# Reading a minibinder interface on desulfoferrodoxin

A methionine sits midway along a strand of desulfoferrodoxin from Candidatus Onthousia, with a proline from the neighbouring strand close by. This patch is the target of a 66-residue minibinder.

Target sequence: MKIYVCKKCGNVILKLEDKSEALVCCGEKMTLVEANTTEAATEKHLPVYEIKDGMINIKVGEVEHPMTDEHYISFIILASDDNYMIKKLTAGDKPEASFPYDKSYNKIYAYCNLHSLWLTEIK

Starting binder: HRRILVIMEIENLKTGNSIIVVWSAPDGEGTVERLLARAERPLEILQRNSPDEFEVSIDIVEVEDS

Every structure here is a model, and every statement about binding comes from calculation rather than experiment.

At the start, the binder's second strand pairs with the target strand carrying Y84, M85 and I86. The binder's helix lies across target G54, M55, M85 and P100, and salt bridges reach target E17, K19 and D82. Mutations are always in the binder, and each design is made from and compared with the running best.

## 1. L46->A

With L46->A, predicted binding is far weaker. The helix leucine packs against target M55 and P100, whereas the alanine variant has no reliable modelled pose. A methyl group probably cannot reach across this hydrophobic patch. The starting design remains the running best.

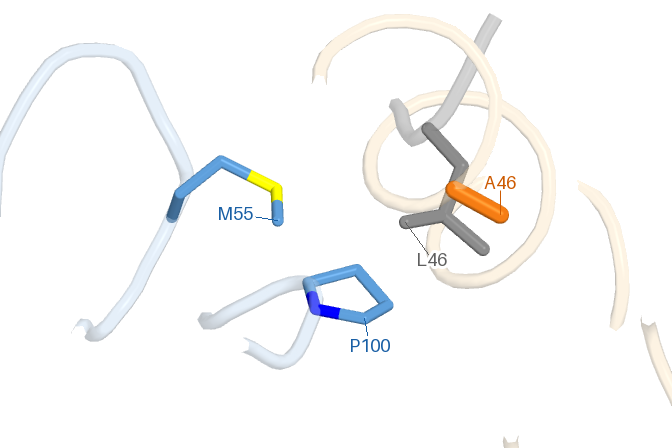
L46->A laid onto the earlier pose near target M55 and P100, with the old side chain gray, the new one orange and target residues blue. These views use one predicted model apiece and draw its polar contacts as dashes; only those that persist from model to model count as bonds in the text.

## 2. V21->A

V21->A ranks better and becomes the running best. Both side chains touch target M85, so the changes lie elsewhere. Binder S24 trades its hydrogen bond to target E17 for bonds to the backbone of target D82, while the binder's S18 bond to K87 and R38 salt bridge to D82 disappear. The smaller residue may let the strand settle differently, extending the pairing at one end.

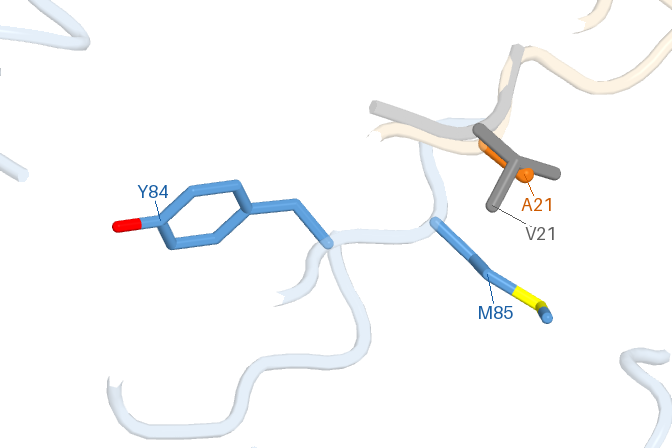
V21->A beside target Y84 and M85.

## 3. I20->S/P42->L

The pair I20->S/P42->L ranks worse and is dropped. Serine keeps the backbone bond to target I86, and leucine adds target Y105 to the helix proline's contacts with M85 and P100. However, binder I45 leaves target M55 and binder S24 loses a bond to D82. Serine's weaker strand preference or leucine's bulk could be responsible; the two are not separated.

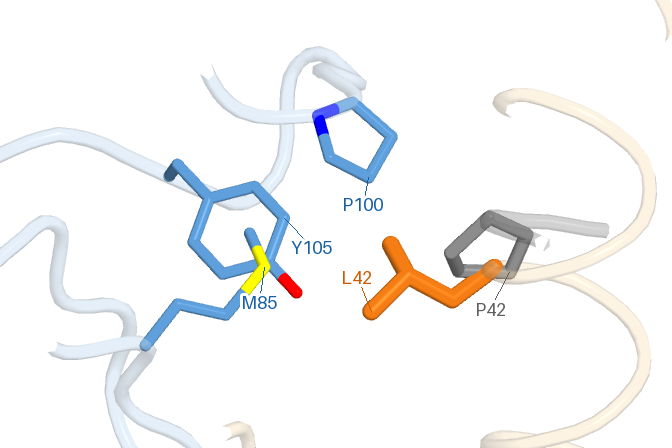
P42->L with target M85, P100 and Y105.

## 4. W23->F

Predicted affinity increases with W23->F, which is carried forward. Either ring packs on target N83, but now binder R38 also hydrogen-bonds to N83 and binder S18 regains its backbone bond to target K87. The smaller aromatic ring plausibly fits more easily between the partners.

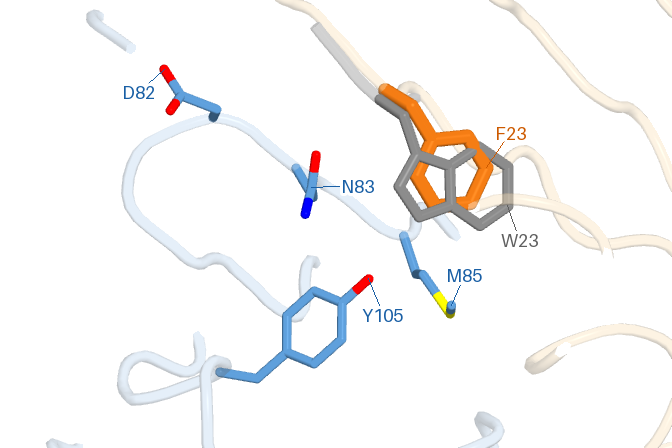
W23->F among target D82, N83, M85 and Y105.

## 5. S24->A/R38->L

S24->A/R38->L leaves predicted binding about the same, and the running best stands. Alanine gives up the serine's bonds to target D82 but makes a backbone bond to target N83. Leucine cannot replace the arginine's hydrogen bond to N83 and finds no lasting partner. These polar side chains appear dispensable, at least as a pair.

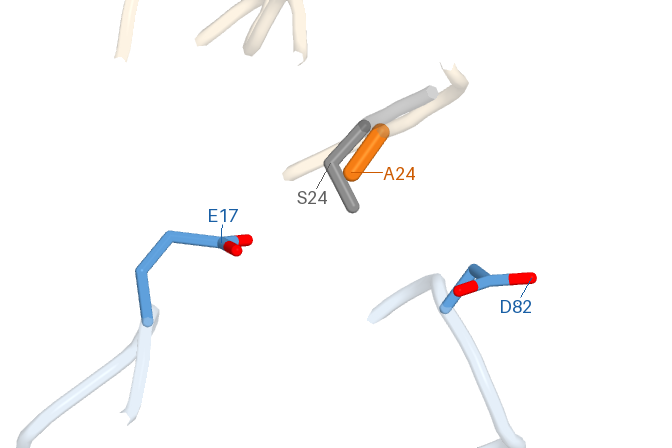
S24->A near target E17 and D82.

## 6. F23->H

The F23->H design is less likely to bind, by the model, and is set aside. Histidine still rests on target N83, but binder A21 loses touch with target M85. A smaller, more polar ring may cover this surface less well.

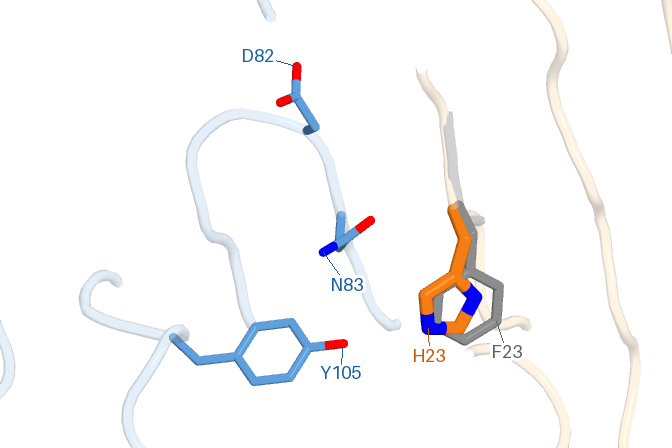
F23->H with target D82, N83 and Y105.

## 7. L46->M

L46->M ranks about level with the running best and is not kept. Methionine holds the contact with target P100, though it lets go of M55. Set against the alanine result, this suggests that the position needs hydrophobic bulk, with some freedom of shape.

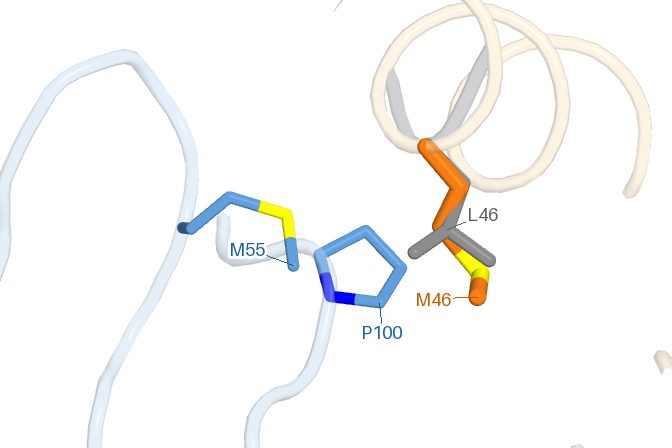
L46->M facing target M55 and P100.

## 8. V22->F/F23->R

Predicted affinity decreases sharply for V22->F/F23->R, so neither is retained. F22 keeps the valine's backbone bond and packing with target Y84 and also reaches L16 and I86, while R23 stays against target N83. Yet binder A21 loses M85, and binder S24 loses its bonds to D82. The strand seems to be disturbed, though this design alone cannot say by which mutation.

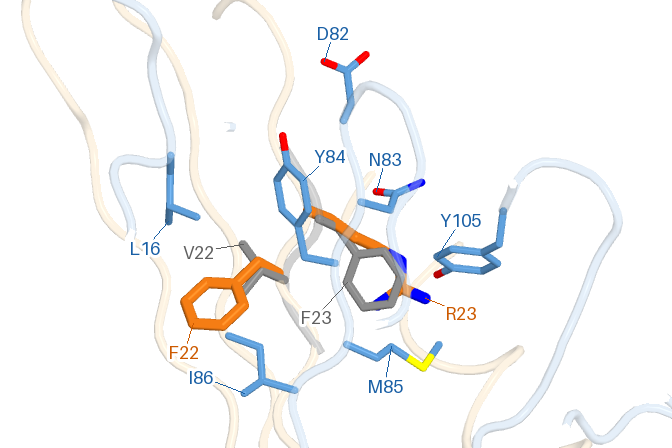
V22->F/F23->R amid target L16, D82, N83, Y84, M85, I86 and Y105.

## 9. V22->F

On its own, V22->F ranks far worse and is discarded. The ring again touches target L16, Y84 and I86, while binder S18 loses its bond to K87 and binder A21 loses M85. An oversized side chain may prop the paired strands apart despite touching more residues. This mutation could account for the previous decline, which leaves the effect of R23 unknown.

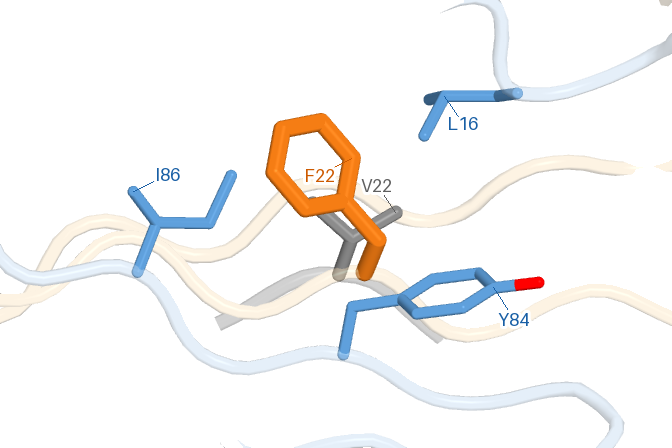
V22->F against target L16, Y84 and I86.

## 10. R38->I

R38->I makes little difference to predicted affinity, and arginine stays. Isoleucine forms no persistent target contact, so the side-chain bond to target N83 goes, while binder S24 gains a backbone bond to that residue. Exposed hydrogen bonds compete with water, which may explain why this one is easily spared.

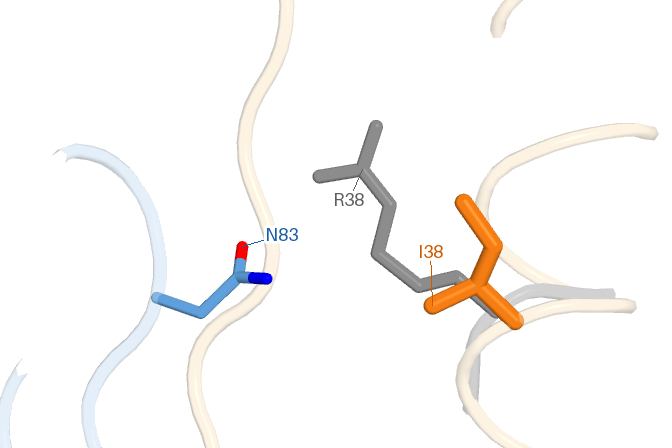
R38->I near target N83.

## 11. A21->V

Restoring valine with A21->V gives about the same ranking, so the running best keeps alanine. Both touch target M85, and the hydrogen bond to target N83 passes from binder R38 to the backbone of S24. Alanine's earlier advantage thus seems to depend on context, perhaps on having bulky tryptophan at binder position 23.

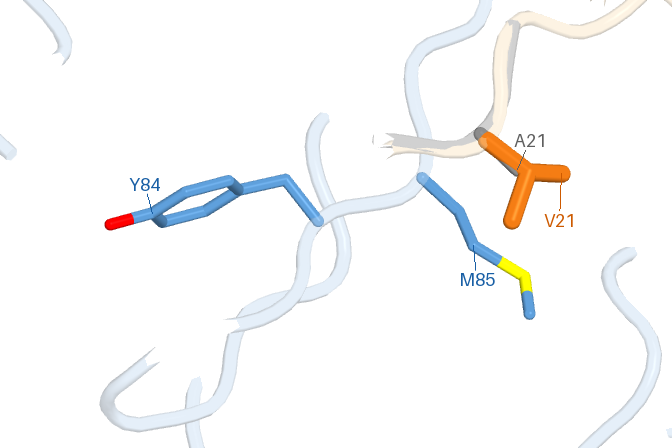
A21->V beside target Y84 and M85.

## 12. S18->A

Predicted binding is essentially unchanged by S18->A, which is not adopted. The serine's backbone bond to target K87 is lost, and alanine only grazes target I86 and K87. This end of the strand pairing appears to tolerate some loosening.

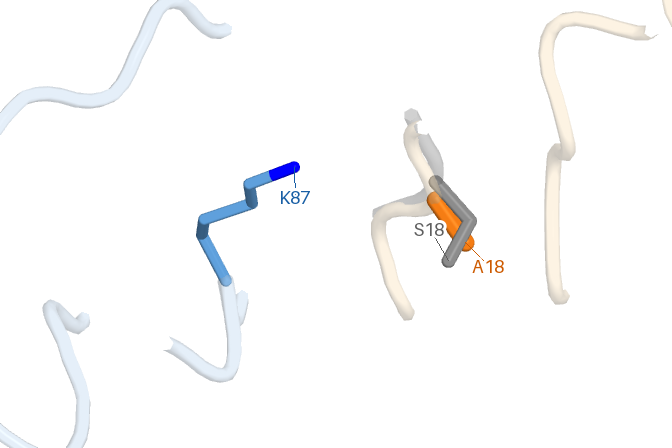
S18->A next to target K87.

## 13. I19->G/R38->K

With I19->G/R38->K, the binder is much less likely to bind, by the model, and the pair is dropped. Previously I19 packs on target K87 and F99 and R38 bonds to target N83; now no dependable pose emerges. Glycine removes that packing and makes a strand floppier. Since position 38 tolerates other replacements, glycine is the likelier cause, although it is not tested alone.

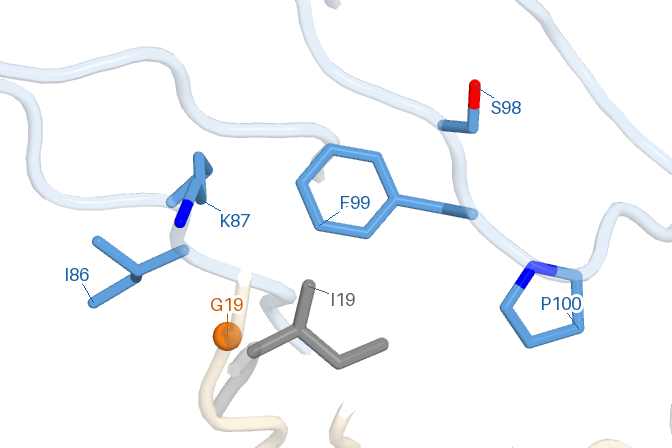
I19->G with target I86, K87, S98, F99 and P100.

## 14. I20->T/V22->I

For I20->T/V22->I, predicted binding is stronger, and this becomes the running best. Threonine preserves the backbone bond to target I86 and, being beta-branched, suits a strand. Isoleucine keeps the backbone bond and packing with target Y84 and extends to L16. It may fill that space without the crowding suspected for phenylalanine, but the gain belongs to the pair.

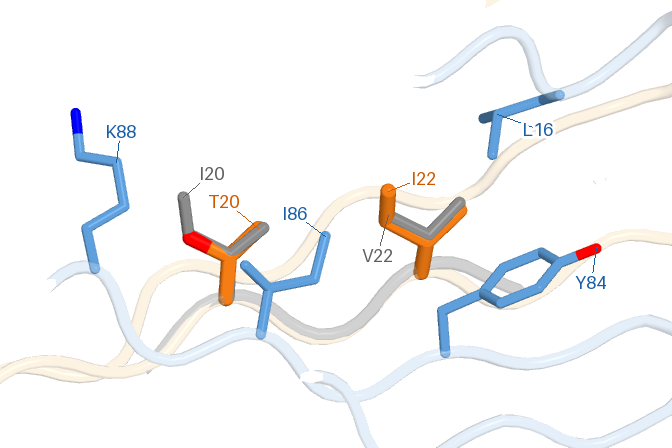
I20->T/V22->I with target L16, Y84, I86 and K88.

## 15. F23->Q

F23->Q ranks far worse, so phenylalanine stays. In the running best, the ring packs on both target N83 and M85; glutamine keeps only N83. A flexible polar amide is probably a poor substitute for a flat nonpolar face against methionine.

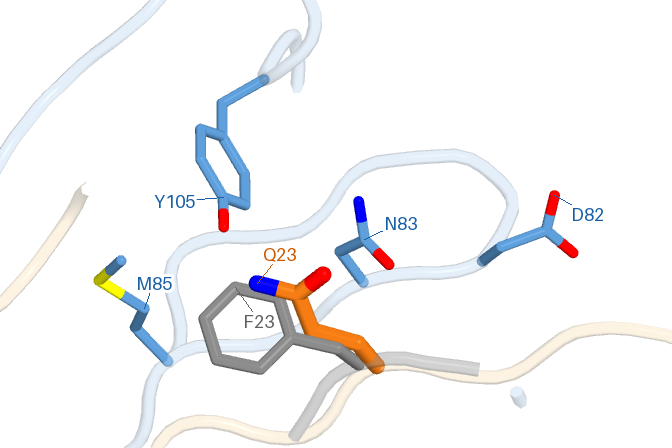
F23->Q among target D82, N83, M85 and Y105.

## 16. N17->Y/F23->K

Predicted affinity decreases with N17->Y/F23->K, and neither is kept. Where asparagine only brushes target K87, tyrosine packs on it and hydrogen-bonds to the backbone of target S98. Lysine, like glutamine, keeps target N83 but loses M85, and the binder's I19 contact with K87 and R38 bond to N83 also vanish. Losing the ring at position 23 fits the earlier pattern, but the tyrosine's own effect is unresolved.

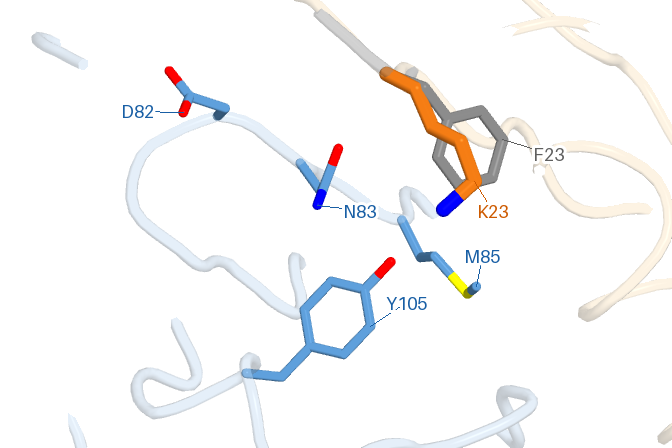
F23->K among target D82, N83, M85 and Y105.

## 17. S18->A

In this newer background, S18->A again ranks about the same, and serine stays. This time alanine retains the backbone bond to target K87. The ranking holds with or without that bond, suggesting that neither it nor the hydroxyl matters much.

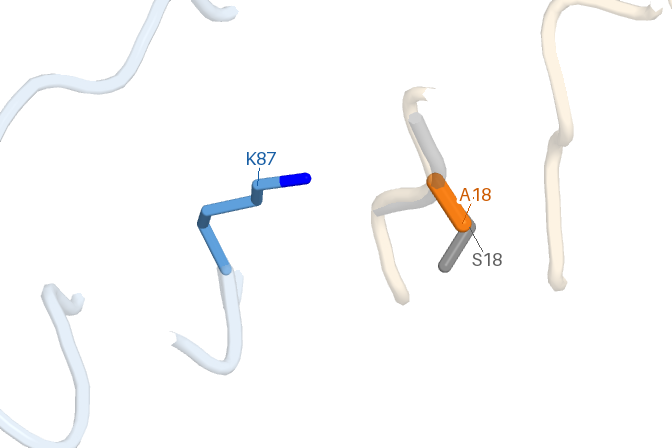
S18->A alongside target K87.

## What the target asks of a binder

The best design overall is design 14, carrying I20->T/V21->A/V22->I/W23->F. It ranks far better than the start, and its interface is predicted with confidence.

Final binder: HRRILVIMEIENLKTGNSITAIFSAPDGEGTVERLLARAERPLEILQRNSPDEFEVSIDIVEVEDS

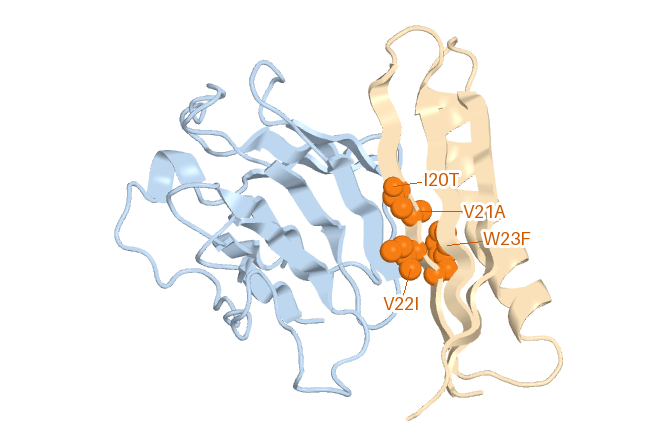
The final complex, with the target pale blue, the binder pale orange and side chains that differ from the start as orange spheres.

The predictions favor a binder strand whose backbone pairs with target D82, Y84 and I86 through binder positions 24, 22 and 20. Along it, they favor a medium branched hydrophobe at 22 against target L16 and Y84, together with threonine at 20, and phenylalanine at 23 over target N83 and M85. Position 21 takes alanine or, alongside F23, valine. Binder I19 is best left packing on target K87 and F99.

On the helix, position 46 needs a large hydrophobe, leucine or methionine, for the patch formed by target M55 and P100, where binder P42 and I45 also sit. The polar side chains at binder 18, 24 and 38 look more forgiving. The changes to avoid, by these predictions, are alanine at 46, phenylalanine at 22, polar replacements at 23 and probably glycine at 19.